Side-chain changes in a nanobody modelled against a peptidase C39-like protein

The nanobody covered a surface of the peptidase C39-like domain-containing protein of Mycolicibacterium iranicum made up of two helix ends, their adjoining loops and neighbouring strands, with many charged side chains. Every structure and binding outcome described here was computed, not measured.

Target sequence: MDSVLLAVATTIGRLRGEVPREARIVYEAMNSPSVSKPGRKMYRGLRTDDTVSMDDARVLLQQHGIGWVATTYDTGEQALRALNDALADDSKVAIVPVDGGHAVVAAVDSRAHTVRFDDSYPAAAVRGPRPREVSLDDFVSSWGIARFGLVIAELAAELAAERAGEPASPPKPWTMVSPRRESTRGVIK

Starting nanobody: QVQLVESGGGLVRTGGSLRLSCAASGSLSSNYAFKWYRQAPGLQREWIATIYSDGYTRYASSVEGRFTGSRENEETVYLYLNNLEPEDTAVYYCEVRDYETGESYWGQGTQVTVSS

Predicted complex (target, then binder):
Amino acid sequence: MDSVLLAVATTIGRLRGEVPREARIVYEAMNSPSVSKPGRKMYRGLRTDDTVSMDDARVLLQQHGIGWVATTYDTGEQALRALNDALADDSKVAIVPVDGGHAVVAAVDSRAHTVRFDDSYPAAAVRGPRPREVSLDDFVSSWGIARFGLVIAELAAELAAERAGEPASPPKPWTMVSPRRESTRGVIK
Amino acid sequence: QVQLVESGGGLVRTGGSLRLSCAASGSLSSNYAFKWYRQAPGLQREWIATIYSDGYTRYASSVEGRFTGSRENEETVYLYLNNLEPEDTAVYYCEVRDYETGESYWGQGTQVTVSS
């Protein structure tokens, strides 16, 4: 499966709870018009060397109720801060350019000084972690060649709420079991 | 309706370990995730881990490499806290997010105290 299409499937799984089966997401891409290549579909199929464009990936995610914001950065420090902020937010998925394609970032491990990607998909239609891990320094160097491009995906309703100035995920009331966050120095929702 | 019970909190020394558990009872759909949060006094609640129904896990950077989430069964998850530091002192909460209904359910929390 193309790395971009894999990133789409992984993003759906993280934000909607279930990774679509390979056959389904491949079928969707093969039957959707490309916005980047007029007159053809987004993807020719698994037995091809074809790739899915990021513009087409955005359309596929929108069909699953997922929006995104794409940004580039001037420095690795700015980009790492944005990446770490996204990774601290359970409602967000970060996608970065890597190895001529794209991958979902699984984690930055500050103790091991590594980055892990969620870029494997078992032949069975189960979400299995086979994350690729690289040194943080190597990652940042490669990322700089790609102008530190960062795509942050989230549910479209949450993105719309953020644009309206509302919290992305309002706090659960602390009825019988949790303290009210607004009445104390609060905690992340 | 779903009820959650966290357990396993306590007092440990710096460098110590604990295992937290979260057990759900009631009706869950087939599409849900368990999530762990913590809240230290005077601070905002911090997301720390998500354990999906297929066993896949995600961690916040602040705990990556030290904390491990695992799924015991469809209704119970664990969070292993290793190499604990005083900054890990907090009430730890479990949430279950049901993706089919859009509902979230929360436990009462379990206190973890790490002494220097």

Numbering is sequential along each chain and follows no antibody scheme. At the start, binder N31, Y52, Y56 and Y99 lay around target R14, R16 and G17, while binder K35, W47, T50 and R58 gathered around target D90. All changes were in the binder, and each trial was built on and compared with the reference, the best design up to that point.

Trial 1 introduced D54H/R58G in CDR2. D54 had no steady contact, whereas R58 lay against target R14, formed a salt bridge with target D90 and hydrogen-bonded to the backbone of target D90 and K92. The prediction was a large loss in binding, and no reliable pose emerged. Glycine cannot replace those side-chain interactions, a likely cause, although the histidine may have contributed.

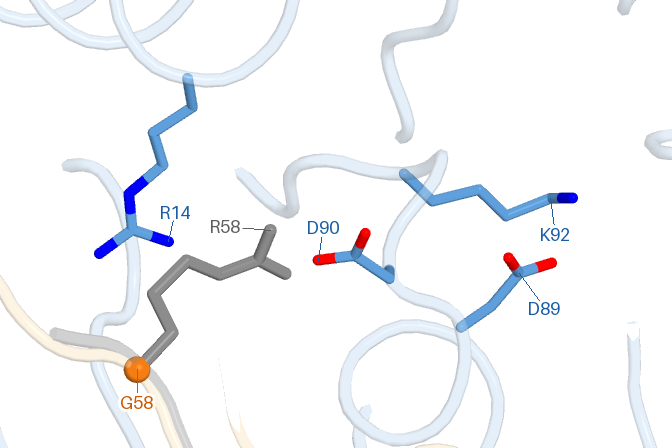
R58G overlaid on the reference pose near target R14, D90 and K92, with the old side chain gray, the new one orange and target residues blue, as in all close-ups. The close-ups each come from a single predicted structure, whose polar contacts are dashed; the text goes by what most predictions agree on, which may be fewer bonds.

Trial 2 combined S30D in CDR1 with Y56F in CDR2. S30 made no lasting contact; Y56 packed against target R14 and D118 and hydrogen-bonded to the latter. Predicted affinity rose, and the variant became the reference. F56 gave up the hydrogen bond but kept the packing and added target A106, while D30 remained unengaged. In a shifted pose, binder D54 gained a salt bridge to target R14 and binder R58 lost its bridge to target D90. The ring apparently sufficed without its hydroxyl, but neither change could be credited alone.

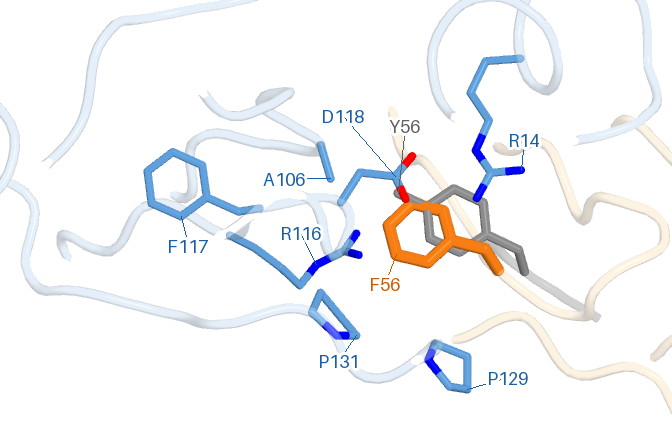
Y56F beside target R14, A106 and D118.

Trial 3 tested Y52L/Y99M. Y52, in CDR2, rested on target R14, and Y99, in CDR3, on target R16 and G17. The substitutions sharply reduced predicted affinity and left the pose uncertain. Aliphatic side chains may fit poorly where flat rings lay against arginines and an exposed glycine backbone.

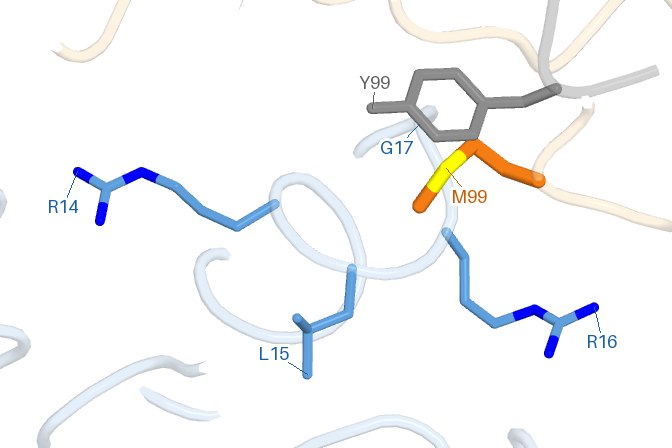
Y99M beside target R14, L15, R16 and G17.

Trial 4 made K35T/Y52N. K35, in CDR1, formed a salt bridge with target D90, and Y52 touched target R14. Relative to the reference, this was modelled as a much poorer binder, with no dependable placement. Threonine lacks lysine's charge and reach, and asparagine lacks the ring, so both patches were probably weakened.

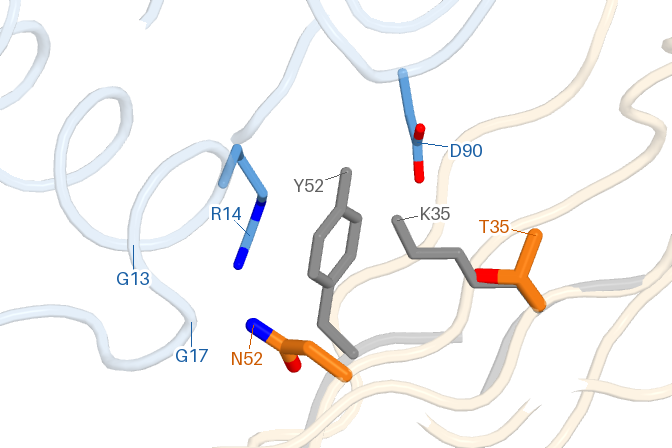
K35T/Y52N overlaid on the reference pose near target R14, G17 and D90.

Trial 5 examined D54E/T57S in CDR2. D54 was paired with target R14, and the T57 backbone hydrogen-bonded to target R116. The computed outcome was a major setback, without a settled pose. Glutamate keeps the charge and serine the backbone, so the contacts offered no clear explanation; side-chain length or loop shape may have mattered.

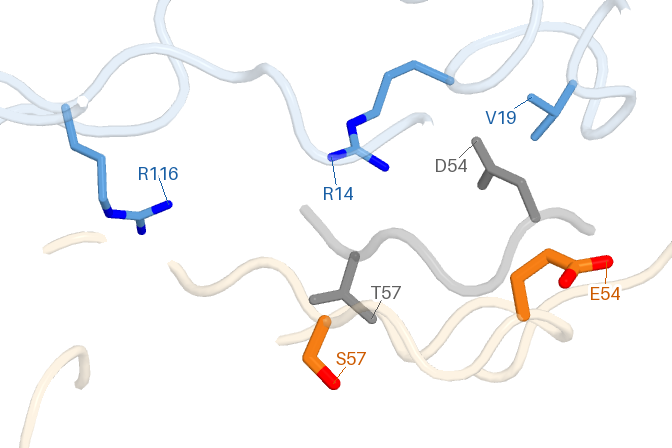
D54E/T57S near target R14, V19 and R116.

Trial 6 introduced Y52W/Y99A, replacing the rings on target R14 and on target R16 and G17, respectively. According to the model, binding decreased greatly, and the complex could not be reliably placed. Tryptophan may have been too bulky, and alanine too small to cover the helix end.

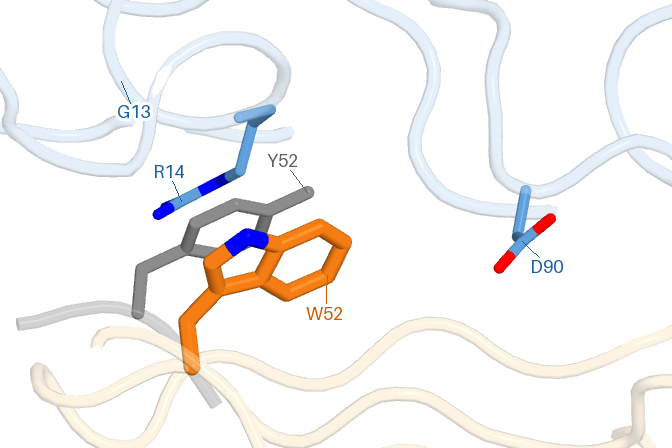
Y52W near target G13, R14 and D90.

Trial 7 paired K35R with F56N. K35 bridged to target D90, and F56 packed against target R14, A106 and D118. The result was a large predicted loss. R35 kept the salt bridge, but N56 only grazed target V126 and R127, and the pose shifted, costing backbone hydrogen bonds to target E18 and R116. Losing the ring at 56 seemed the likelier cause, though it was not tested alone.

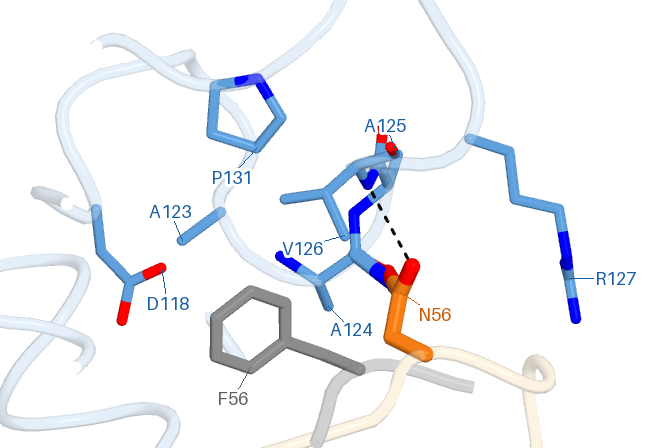
F56N near target D118, V126 and R127.

Trial 8 tested D54M/T57S, again at the residues contacting target R14 and R116. Predicted affinity fell steeply, with no trustworthy pose. Methionine cannot form the salt bridge, but T57S was shared with trial 5 and could have accounted for both losses.

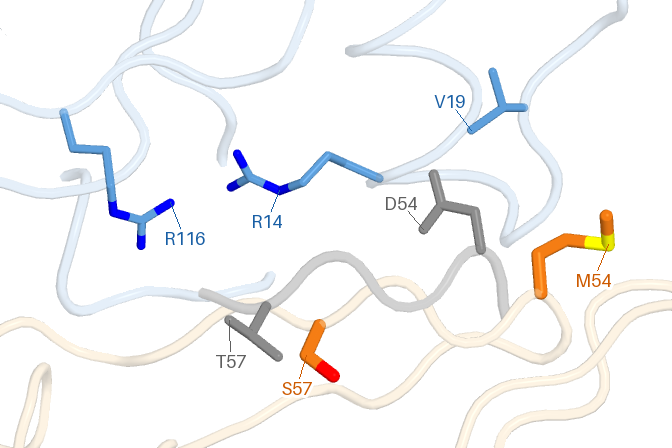
D54M/T57S near target R14, V19 and R116.

Trial 9 made F56Y/Y59R in CDR2. F56 lay against target R14, A106 and D118, and Y59 against target R116. The pair enhanced predicted affinity and was carried forward. Y56 regained its hydrogen bond to target D118, while R59 sat near the like-charged target R116, which would not obviously help. As the pose shifted, binder Y37 hydrogen-bonded to target D90 in place of binder T50, and binder Y52 reached target G17. Since position 56 had now changed in both directions within improved variants, neither ring was shown to be superior.

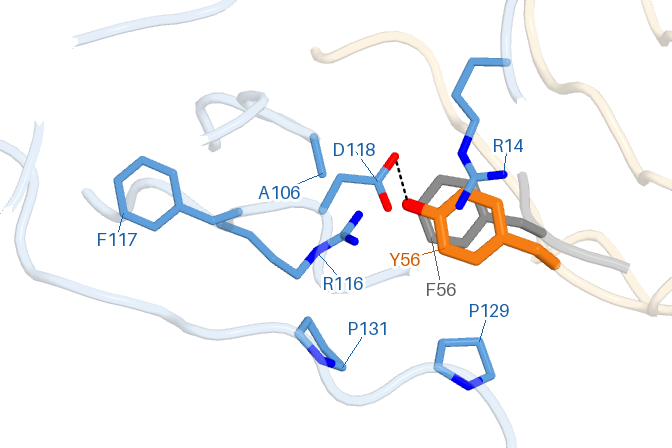
F56Y beside target R14, A106 and D118.

Trial 10 removed two hydroxyls with Y52F/Y56F. Y52 hydrogen-bonded to the backbone of target R14, and Y56 to target D118. The variant was predicted to bind far more poorly than the reference and had no clear pose. Because F56 had been tolerated earlier, the Y52 hydroxyl was the stronger suspect, although the background differed.

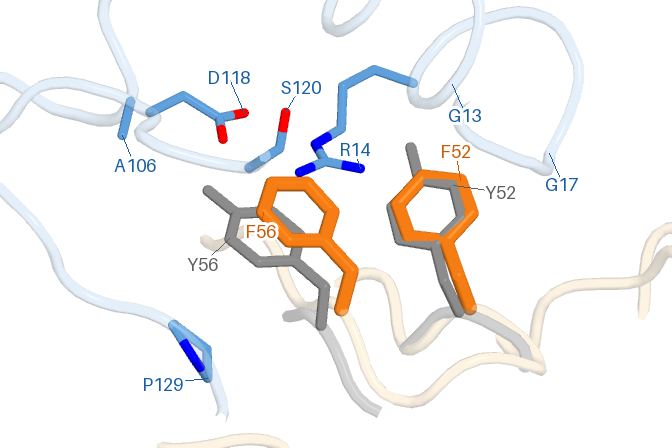
Y52F/Y56F overlaid on the reference pose near target R14, G17 and D118.

Trial 11 examined N31S/Y99V. N31, in CDR1, hydrogen-bonded to the backbone of target R16 and touched target G17 and E18; Y99 covered target R16 and G17. This was a severe setback in the prediction, leaving the binding mode unresolved. Both replacements were shorter and plausibly fell short of the same target turn.

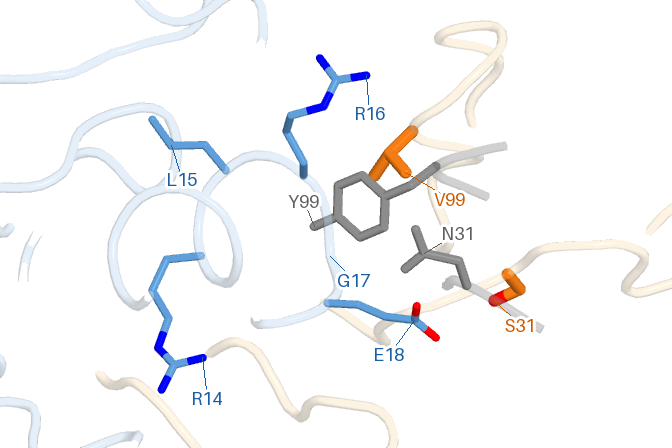
N31S/Y99V overlaid on the reference pose near target R16, G17 and E18.

Trial 12 introduced K35H/Y99H at the salt bridge to target D90 and the contact with target R16 and G17. Modelled binding decreased greatly, and no convincing pose was found. Histidine is mostly uncharged at neutral pH and has a smaller ring than tyrosine, so it probably filled neither role.

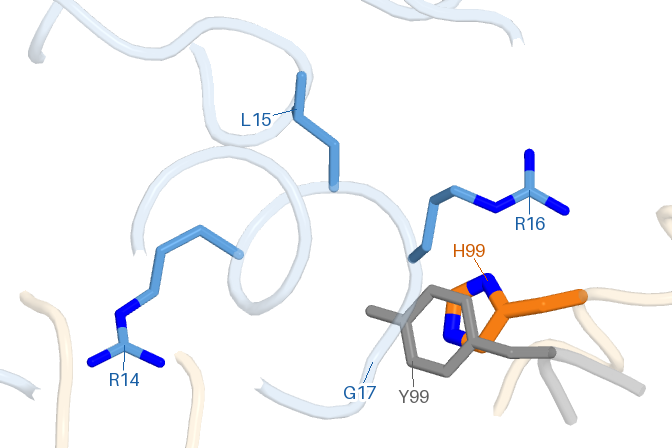
Y99H overlaid on the reference pose near target R16 and G17.

Trial 13 combined N31H with S104D in CDR3. N31 contacted target R16, G17 and E18, while S104 had no regular partner. The calculation gave a large loss against the reference. In a shifted pose, H31 touched only target E18, and D104 brushed target K172. The missing backbone hydrogen bond to target R16 was a plausible cause.

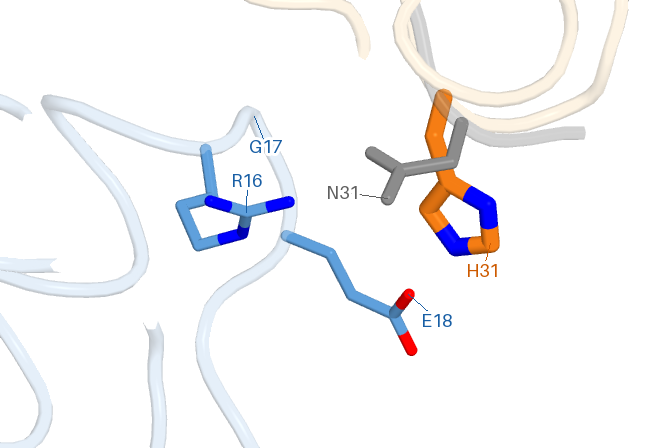
N31H beside target R16, G17 and E18.

Trial 14 tested T57I in CDR2 with D98N in CDR3; neither old residue had a steady target contact in this reference. Predicted affinity went up, and the variant became the reference. Neither new residue engaged the target, but the pose shifted: binder K35 packed against target D90, and binder T50 took back the hydrogen bond from binder Y37. An indirect effect on loop shape or charge was possible, but local contacts did not explain the gain.

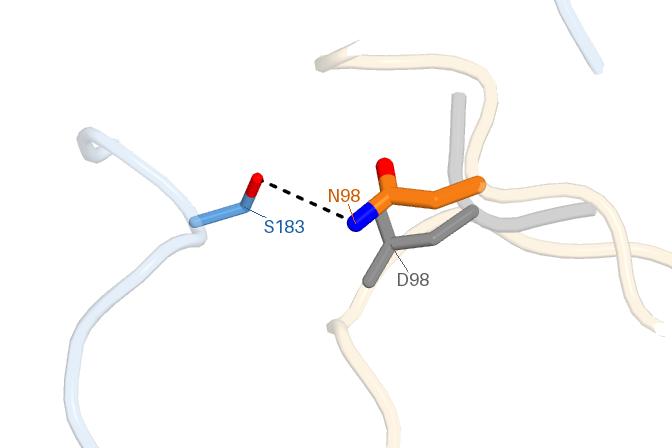
D98N near target S183, with the old binder overlaid on the new pose.

Trial 15 made S29N/Y99E. S29, in CDR1, had no persistent contact, and Y99 lay on target R16 and G17. The substitutions markedly reduced predicted affinity and gave no reliable pose. A negative charge near target R16 apparently did not replace the tyrosine's packing, though S29N could not be excluded.

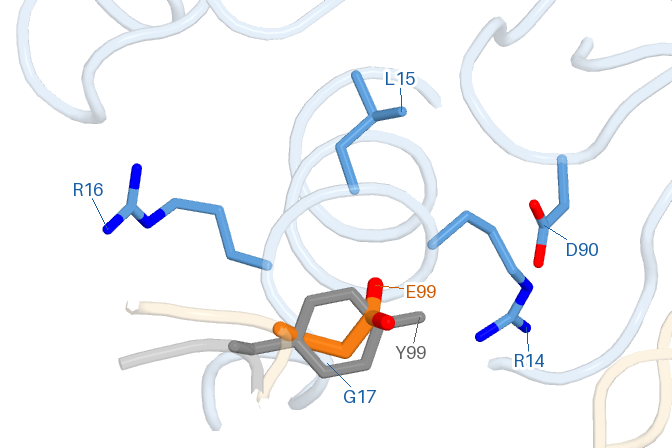
Y99E overlaid on the reference pose near target R14, R16 and G17.

Trial 16 examined Y52D/Y99F. Y52 hydrogen-bonded to the target R14 backbone and packed against target R14 and G17; Y99 touched target R16 and G17. The model indicated a much poorer binder, with its placement uncertain. Aspartate lacks tyrosine's reach and surface, which may have sufficed, so the effect of F99 remained unknown.

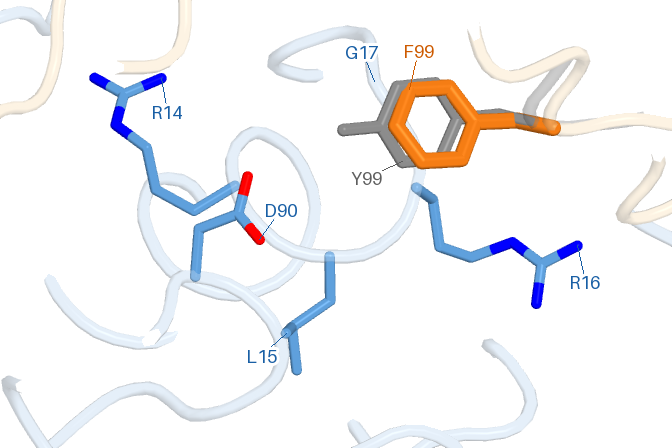
Y99F overlaid on the reference pose near target R14, R16 and G17.

The best design overall came from trial 14 and carried S30D/T57I/Y59R/D98N, with tyrosine restored at 56. It was predicted to bind far better than the start, through a confidently modelled interface.

Final nanobody: QVQLVESGGGLVRTGGSLRLSCAASGSLSDNYAFKWYRQAPGLQREWIATIYSDGYIRRASSVEGRFTGSRENEETVYLYLNNLEPEDTAVYYCEVRNYETGESYWGQGTQVTVSS

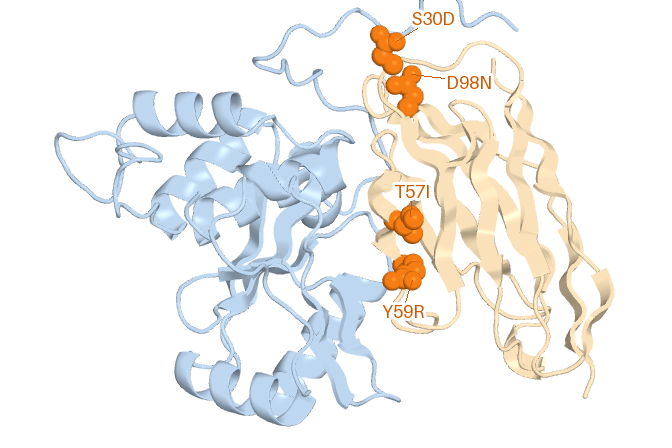
The final complex, with the target pale blue, the binder pale orange and side chains differing from the start as orange spheres.

Overall, the predictions favored keeping two patches intact. Around target R14 to E18, they favored binder N31 and Y52 for backbone hydrogen bonds, Y99 for packing, and tyrosine or phenylalanine at 56 against target R14 and D118. Around target D90, they favored binder K35 for the salt bridge, W47 for packing, and T50 and R58 for hydrogen bonds. Binder E64 and E85, never varied, added salt bridges to target R116 and R111.

Every variant altering binder position 31, 35, 52, 54, 58 or 99 fared far worse in prediction, even with similar side chains, as did those carrying F56N or T57S. Because changes always came in pairs, individual blame remained an inference. The predictions favored avoiding such replacements and exploring peripheral positions such as 30, 59 and 98, where changes accompanied gains.